# Side-chain replacements in a nanobody against Ras suppressor protein 1

Target, Ras suppressor protein 1 (UniProt Q01730): SKSLKKLVEESREKNQPEVDMSDRGISSMLDVNGLFSLAHITQLVLSHNKLTTVPPNVAELKNLEVLNFFNNQIEELPTQISSLQKLKHLNLGMNRLNTLPRGFGSSRLLEVLELTYNNLNEHSLPGNFFYLTTLRALYLSDNDFEILPPDIGKLTKLQILSLRDNDLISLPKEIGELTQLKELHIQGNRLTVLPPELGNLDLTGQKQVFKAENNPWVTPIADQFQLGVSHVFEYIRSETYKYLYGRHMQANPEPPKKNNDKSKKISRKPLAAKNK

Starting nanobody, numbered sequentially along the chain: QGQLVESGGGLVQPGGSLRLSCADAGQKFDLYAMAWYRQAPGKERELVARITIEGTTRYADSVKGRFTISRDNAKSTLYLQMNSLKPEDTAMYYCAATLRGEPRDLPSEYDYWGQGTRVTVSA

A model of the two together, with the target as the first chain:
């Protein structure tokens, strides 16, 4: 592979819009001489490095449409990340984030947001997070969410929502407002019931995906899963289920116990040796 | 789940070229990482090339410099341009897709698979 200096020089000289600096042992973007002068680039890949922070200088790369920080050690993001107004794809998967910066929801064109394998929960989301109304795919798998905020319903262009392997105890009724949703992944949570409003969605067709295994579903729902996903959706649309759901919520049962130690989850283990 | 349909396989002389296509009519095509795998008789499926949602590519050592993976999101189509073909490239070629942002080389990382298209390189 080319040296970092040569990659920067070639991008500048040939006006190359895409720069891939993955798997280079980079600890700081500031150590890559000339990187922030590449104002023309539309894509920057820094996956599989050793970054712990992202400097505010990232905002100087004003034409970025794709920014990939997958598999780093990033603990916080600068507020300036939201000034990247052309950003369409942001990958922050496999990092150490426990919060997103104030104003994060100001990115007007963001379509894909990858946050899988972090330490986020519902309190980690800034107040304007749900202004990201252009999102088509939101990946929150392998985080620490116990609830999904009702404002999720504002993300009406979502086609993919992945909440795999969180600590969710419920889904808000507003999930039923996501009428463009084609894939919903809720496996590996603490869910016992589904909101009847989920039944408003068409997630049972050949082009759709609904994955919900490894949840402590109440027996009536578990029985429908044994028959198939289409039976689950038929059931949750029924007046029988709406009554059952209402009684369940009225009783307010104690949620199933959660696993408080996530250090053993696969998202916290090294993946770099096998994922070149 | 989308349906992935491969085409463009066939019989070719050593040193020849083929272009494989993998079509998916879904609106989600641009939201998947994609790959080509191949399986020769008596062997396990092996990665040929993969491309992330952002367009970053990776190739098996045996095909580097000869094969090019690409995608056209407007046409919902993945391509594999195969040049300088060798008899050892003879295999069934499969298109695969995944929701993983950075899939690894294992077939288990991929959620959706096509039925395959045969490539035969005869001496």
């Amino acid at each position: 592979s080319k040296s970092l200096k040569k990659l920067v020089e070639e991008s500048r000289e040939k006006n190359q819009p895409e720069v891939d600096m993955s798997d280079r042992g980079i600890s700081s973007m500031l150590d890559v001489n000339g990187l922030f002068s590449l104002a023309h680039i539309t894509q920057l890949v820094l996956s599989h490095n050793k970054l712990t922070t992202v400097p505010p200088n990232v905002a100087e790369l004003k034409n970025l449409e794709v920014l990939n920080f997958f598999n780093n050690q990033i603990e916080e993001l600068p507020t300036q990340i939201s000034s990247l107004q052309k950003l369409k794809h942001l990958n922050l998967g496999m990092n150490r984030l426990n919060t997103l910066p104030r104003g994060f929801g100001s990115s007007r064109l963001l379509e894909v947001l990858e946050l899988t394998y972090n330490n986020l929960n519902e309190h980690s989301l800034p107040g304007n997070f749900f202004y990201l109304t252009t999102l088509r795919a939101l990946y929150l798998s392998d985080n620490d969410f116990e609830i999904l905020p009702p404002d999720i319903g504002k993300l009406t262009k979502l086609q993919i929502l992945s909440l795999r392997d969180n600590d969710l105890i419920s889904l808000p009724k507003e999930i039923g407002e996501l009428t463009q949703l084609k894939e919903l992944h809720i496996q590996g949570n603490r869910l016992t019931v589904l909101p009847p409003e989920l039944g408003n969605l068409d997630l049972t067709g050949q082009k759709q995906v609904f994955k919900a295994e490894n949840n402590p579903w109440v027996t009536p729902i578990a029985d429908q899963f044994q028959l198939g996903v289409s039976h689950v959706f038929e059931y949750i649309r029924s007046e029988t289920y709406k009554y059952l759901y209402g009684r369940h919520m009225q009783a307010n049962p104690e949620p199933p116990k959660k696993n408080n130690d996530k250090s053993k989850k696969i998202s916290r283990k090294p993946l770099a040796a096998k994922n070149k | 789940q989308g349906q992935l349909v491969e085409s463009g396989g066939g019989l070719v002389q050593p040193g020849g070229s083929l272009r494989l296509s993998c079509a998916d009519a879904g609106q989600k095509f641009d939201l998947y990482a994609m790959a080509w795998y191949r399986q020769a008789p008596g062997k396990e499926r092996e990665l040929v090339a993969r491309i992330t949602i952002e367009g970053t590519t990776r190739y098996a050592d045996s095909v580097k410099g000869r094969f090019t993976i690409s995608r056209d999101n407007a046409k919902s189509t993945l391509y594999l341009q195969m040049n300088s073909l060798k008899p050892e490239d003879t295999a069934m070629y499969y298109c695969a897709a995944t929701l993983r942002g950075e899939p690894r080389d294992l077939p288990s990382e991929y959620d959706y698979w096509g039925q395959g298209t045969r490539v035969t390189v005869s001496a």

All structures and binding effects described here were computed, and none was measured.

## 1. T56H

The replacement T56H, in CDR2, was predicted to destabilize the complex. The original threonine only grazed the target's Asp20, Gln43 and Val45. The histidine design could not be placed reliably on the target, so no contact could be blamed, and the starting nanobody remained the current lead.

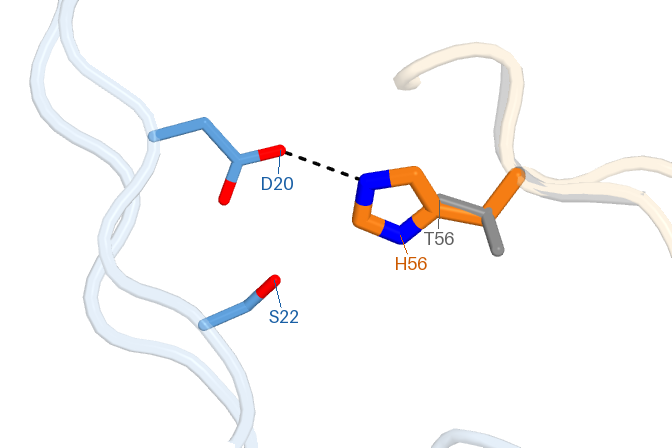
T56H near target Asp20 and Ser22, with the old binder laid onto the new pose, the old side chain gray, the new one orange and target residues blue. Dashes in these pictures mark polar contacts in a single prediction; the text counts only contacts that most of the models share.

## 2. R58W

Also in CDR2, R58W was predicted to be neutral and was not kept. Arg58 had rested against target Lys276 and hydrogen-bonded to its backbone, whereas tryptophan merely brushed Lys274. The binder's Glu54 and Leu99 lost contacts too, while its N-terminus picked up target Gln206, Gln208 and Val209, perhaps in compensation.

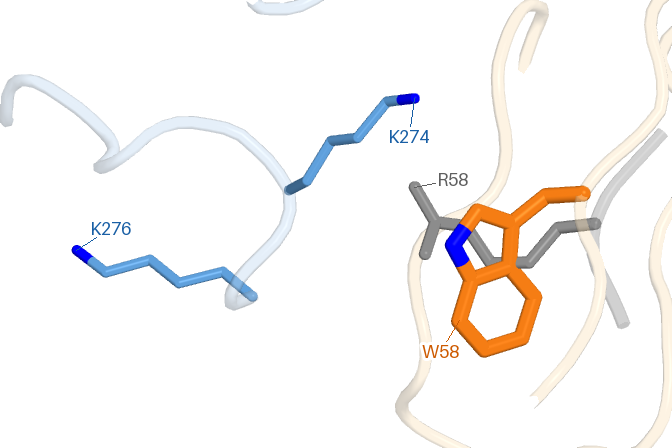
R58W beside target Lys274 and Lys276.

## 3. R104N

With R104N in CDR3, the modelled interface was about as good as before, and the current lead stood. Arginine had packed against target Leu271, which the shorter asparagine scarcely reached. Either that loop contact was worth little, or new hydrogen bonds from binder Gln1 to the target backbone at Gln206 and Lys207 made up for it.

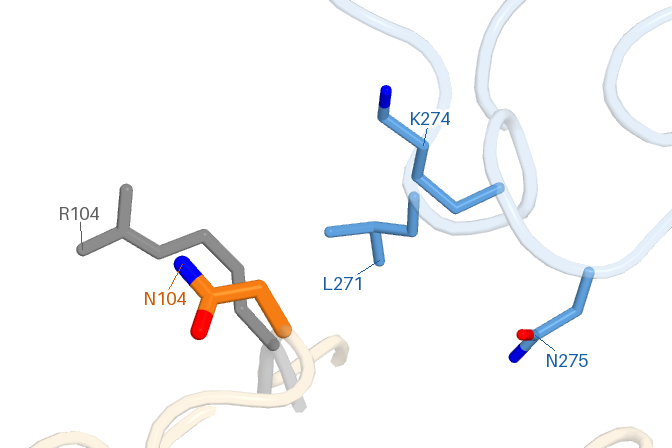
R104N with target Leu271, Lys274 and Asn275.

## 4. T56R

The calculation strongly favored T56R in CDR2, and this design became the current lead. Where threonine had hardly met the target's strands, arginine lay against Val45, although binder Glu54 lost its hydrogen bond to target Asn68. Arginine's long aliphatic stem may have supplied the reach, and its charge may have suited the nearby target Asp20, though no salt bridge appeared.

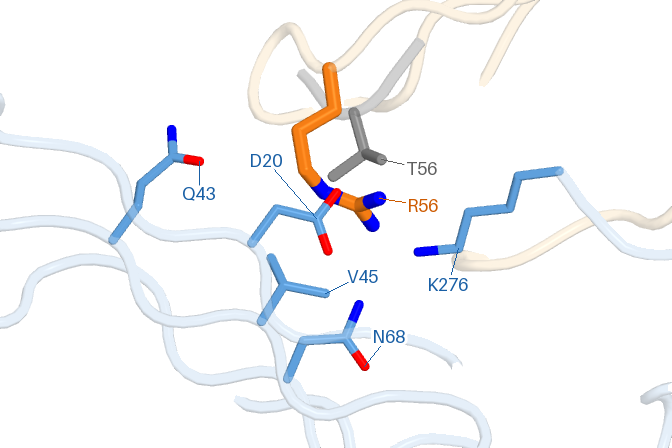
T56R among target Asp20, Gln43, Val45, Asn68 and Lys276.

## 5. R58Y

On the Arg56 background, R58Y was neither favored nor disfavored by the calculation and was left behind. Arg58 had been touching target Lys276, bringing like charges together. Tyrosine removed that pairing and hydrogen-bonded to target Asp20. Meanwhile, binder Arg56 left target Val45 for Asp20 and a salt bridge with Glu18, and binder Glu102 came off target Phe70 and approached the similarly charged Asp20. The gains and losses plausibly cancelled.

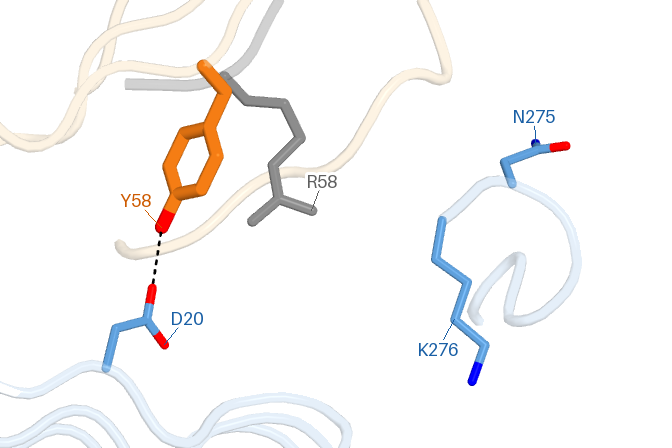
R58Y with target Asp20, Asn275 and Lys276.

## 6. K28W

In CDR1, K28W was predicted to be highly deleterious and was discarded. Lys28 had lain against the target's Ile160, Lys182 and Glu183, forming a salt bridge with the glutamate. Tryptophan kept these neighbors and added Lys207, but offered Glu183 only a hydrogen bond. Farther away, binder Arg104 lost target Leu271. The rigid indole may have been too bulky to fit without shifting the nanobody.

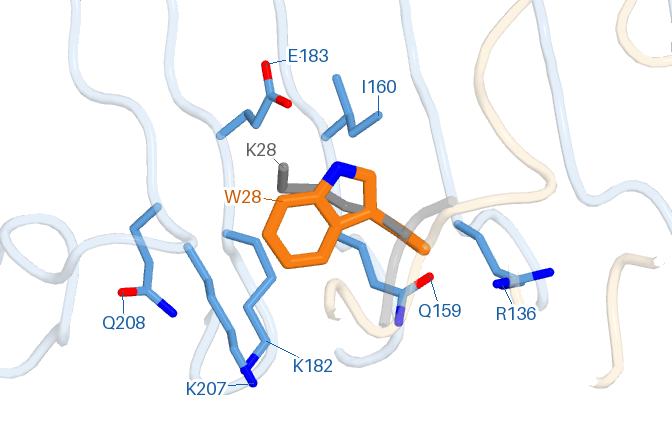
K28W amid target residues including Ile160, Lys182, Glu183 and Lys207.

## 7. K28T

At the same position, K28T was predicted to stabilize the complex, and it joined Arg56 in the current lead. Threonine gave up the salt bridge to target Glu183 and nestled against Gln159, Ile160 and Lys182. The charge pair was thus apparently dispensable, pointing to size as tryptophan's likelier problem. A compact side chain seemed to fit this patch better than either larger one.

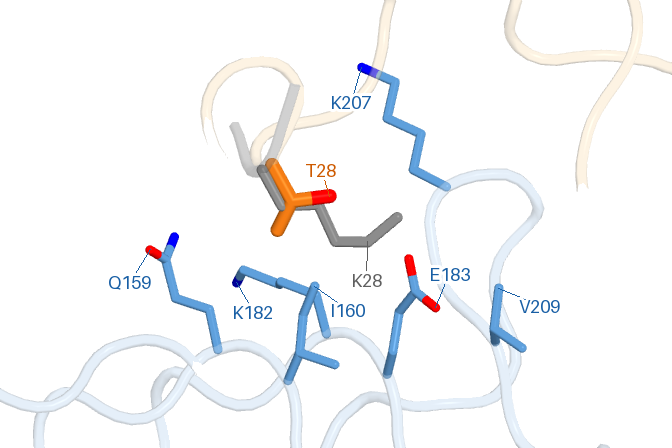
K28T with target Gln159, Ile160, Lys182 and Glu183.

## 8. I53W

The modelled interface deteriorated sharply with I53W in CDR2, so isoleucine stayed. It had sat against the target's His89 and Val112. Tryptophan held on to Val112 but left His89 for Glu114 and Tyr139, and binder Thr28 lost touch with target Lys182. These target strands probably accommodated a branched aliphatic group more readily than a broad ring, which may also have shielded Glu114 from water without satisfying its charge.

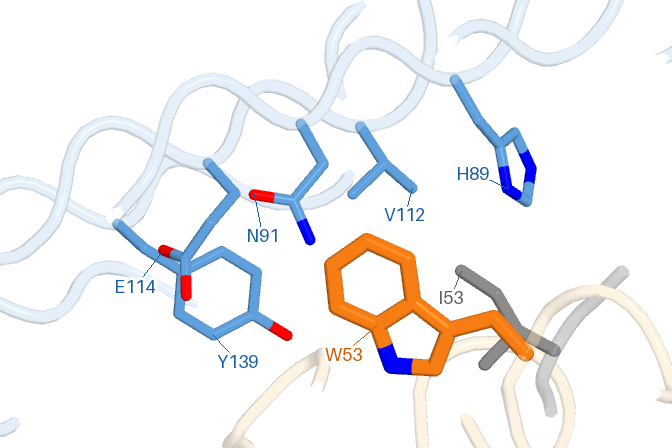
I53W against target His89, Asn91, Val112, Glu114 and Tyr139.

## 9. G101V

G101V in CDR3 made no appreciable difference to predicted stability and was not adopted. Glycine had made only glancing contact with target Asn91 and Glu114, while valine leaned on Glu114 and Tyr139. There was evidently room for a side chain, but methyl groups offer little to a carboxylate. Changes around target Lys276 were mixed, with binder Leu106 gaining contact and the like-charged Arg104 drawing close.

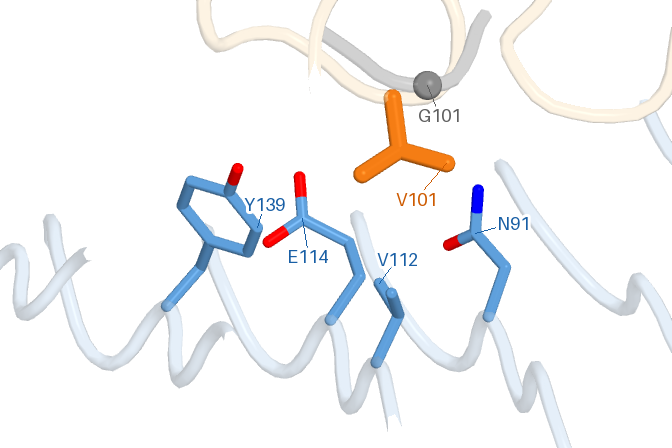
G101V near target Asn91, Val112, Glu114 and Tyr139.

## 10. Y32D

The CDR1 replacement Y32D was heavily disfavored by the calculation, leaving the current lead in place. Tyr32 had both packed against target Glu183 and hydrogen-bonded to it. No trustworthy pose emerged for the aspartate design, so any explanation is tentative, but removing the ring and putting a negative charge near a glutamate would both be expected to hurt.

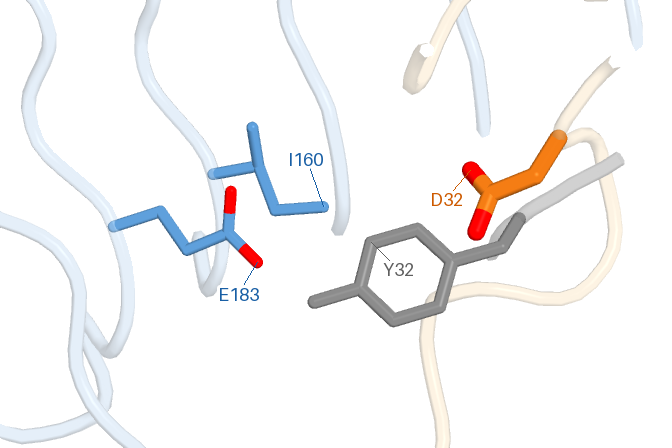
Y32D with target Ile160 and Glu183.

## 11. G101T

Back in CDR3, G101T was predicted to be beneficial and was carried forward with Thr28 and Arg56. Threonine packed against target Glu114 and hydrogen-bonded to both it and Asn91, residues that glycine had only skimmed. Valine has nearly the same shape and had brought no benefit, so the hydroxyl was the likely source of the gain.

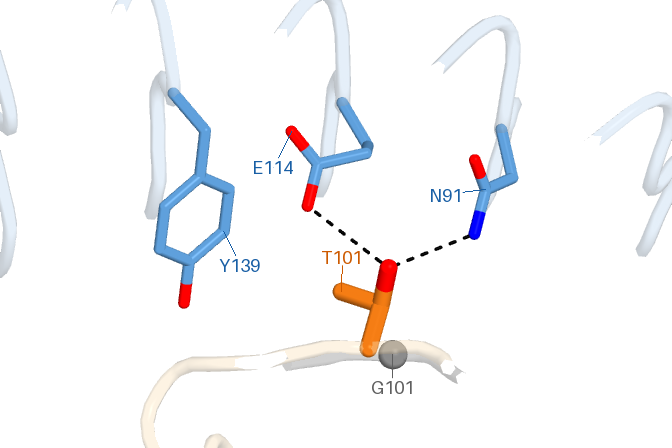
G101T beside target Asn91, Glu114 and Tyr139.

## 12. R56Q

R56Q in CDR2 was predicted to destabilize the complex, and arginine was retained. Glutamine still lay against target Val45, so that contact alone could not account for arginine's advantage. Binder Thr28 and Tyr112 lost packing against target Ile160 and Glu183, respectively, while gains included a salt bridge from binder Arg58 to target Asp20. Taken with threonine and histidine, the result suggested that this position benefited from arginine's length, its charge or both.

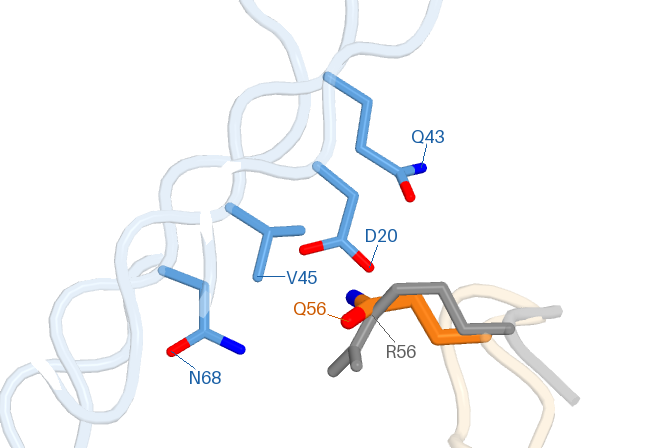
R56Q among target Asp20, Gln43, Val45 and Asn68.

## 13. E102F

With E102F in CDR3, the modelled interface deteriorated greatly, and the design was dropped. Glutamate had hydrogen-bonded to target Asn68 while resting on Phe70. Phenylalanine touched the target's Ser47, His48 and Phe70 but could not replace that bond. Binder Glu54 and Thr101 also lost packing against target His89 and Glu114, respectively. The ring probably cost a polar anchor and disturbed its neighbors as well.

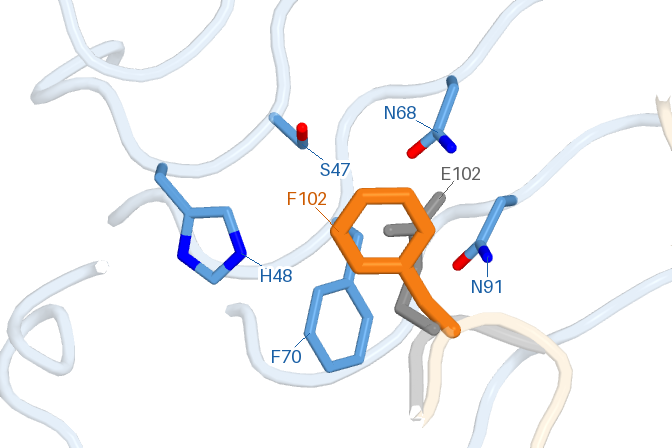
E102F with target Ser47, His48, Asn68, Phe70 and Asn91.

## 14. Q27W

The calculation was essentially indifferent to Q27W in CDR1, so the current lead kept its glutamine. Gln27 had lain along target Lys182 and hydrogen-bonded to it. Tryptophan lost the bond but spanned the target's Lys182 and Lys207, and binder Tyr112 lost its packing against target Glu183. The wider contact, together with new hydrogen bonds from binder Gln1, Arg50 and Glu54, may have evened the trade.

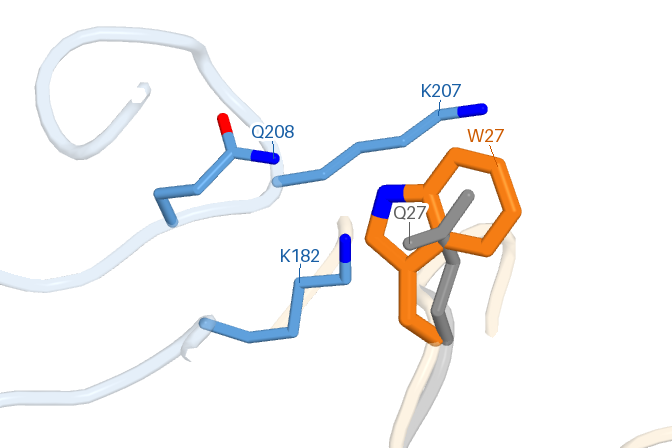
Q27W near target Lys182, Lys207 and Gln208.

## What this target wants from a binder

The best design combined K28T, T56R and G101T. It was predicted to form a far more stable complex than the starting nanobody, and its interface was modelled with confidence.

Final sequence: QGQLVESGGGLVQPGGSLRLSCADAGQTFDLYAMAWYRQAPGKERELVARITIEGRTRYADSVKGRFTISRDNAKSTLYLQMNSLKPEDTAMYYCAATLRTEPRDLPSEYDYWGQGTRVTVSA

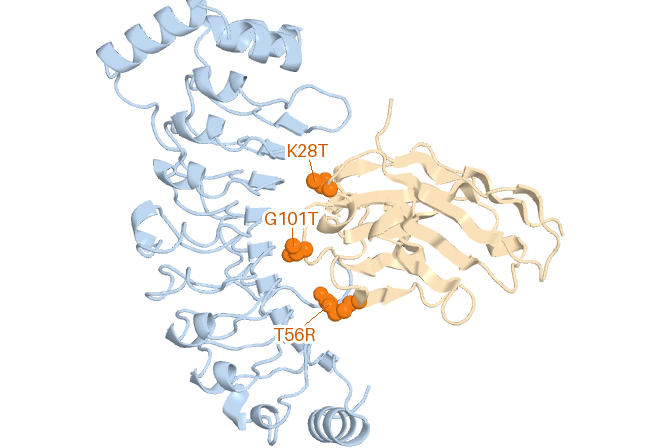
The whole final complex, with the target pale blue, the binder pale orange and the side chains from K28T, T56R and G101T as orange spheres.

In CDR1, the predictions favored a compact threonine at 28 against target Gln159, Ile160 and Lys182, and a tyrosine at 32 hydrogen-bonding to target Glu183. In CDR2, they favored aliphatic Ile53 on target His89 and Val112, and long, positive Arg56 over target Val45. In CDR3, they favored hydrogen-bonding side chains: Thr101 for target Asn91 and Glu114, and Glu102 for target Asn68.

The binder's Asp30 paired with target Arg136, and its Leu31, Leu99 and Tyr112 added packing, but these were never varied. Binder positions 27, 58 and 104 tolerated the replacements tried, without predicted gain.

The predictions argued against bulky aromatics at 28, 53 and 102, aspartate at 32, and the shorter side chains tried at 56. Touching more of this largely polar surface was not enough, and the calculation preferred side chains whose size and polarity matched their target neighbors.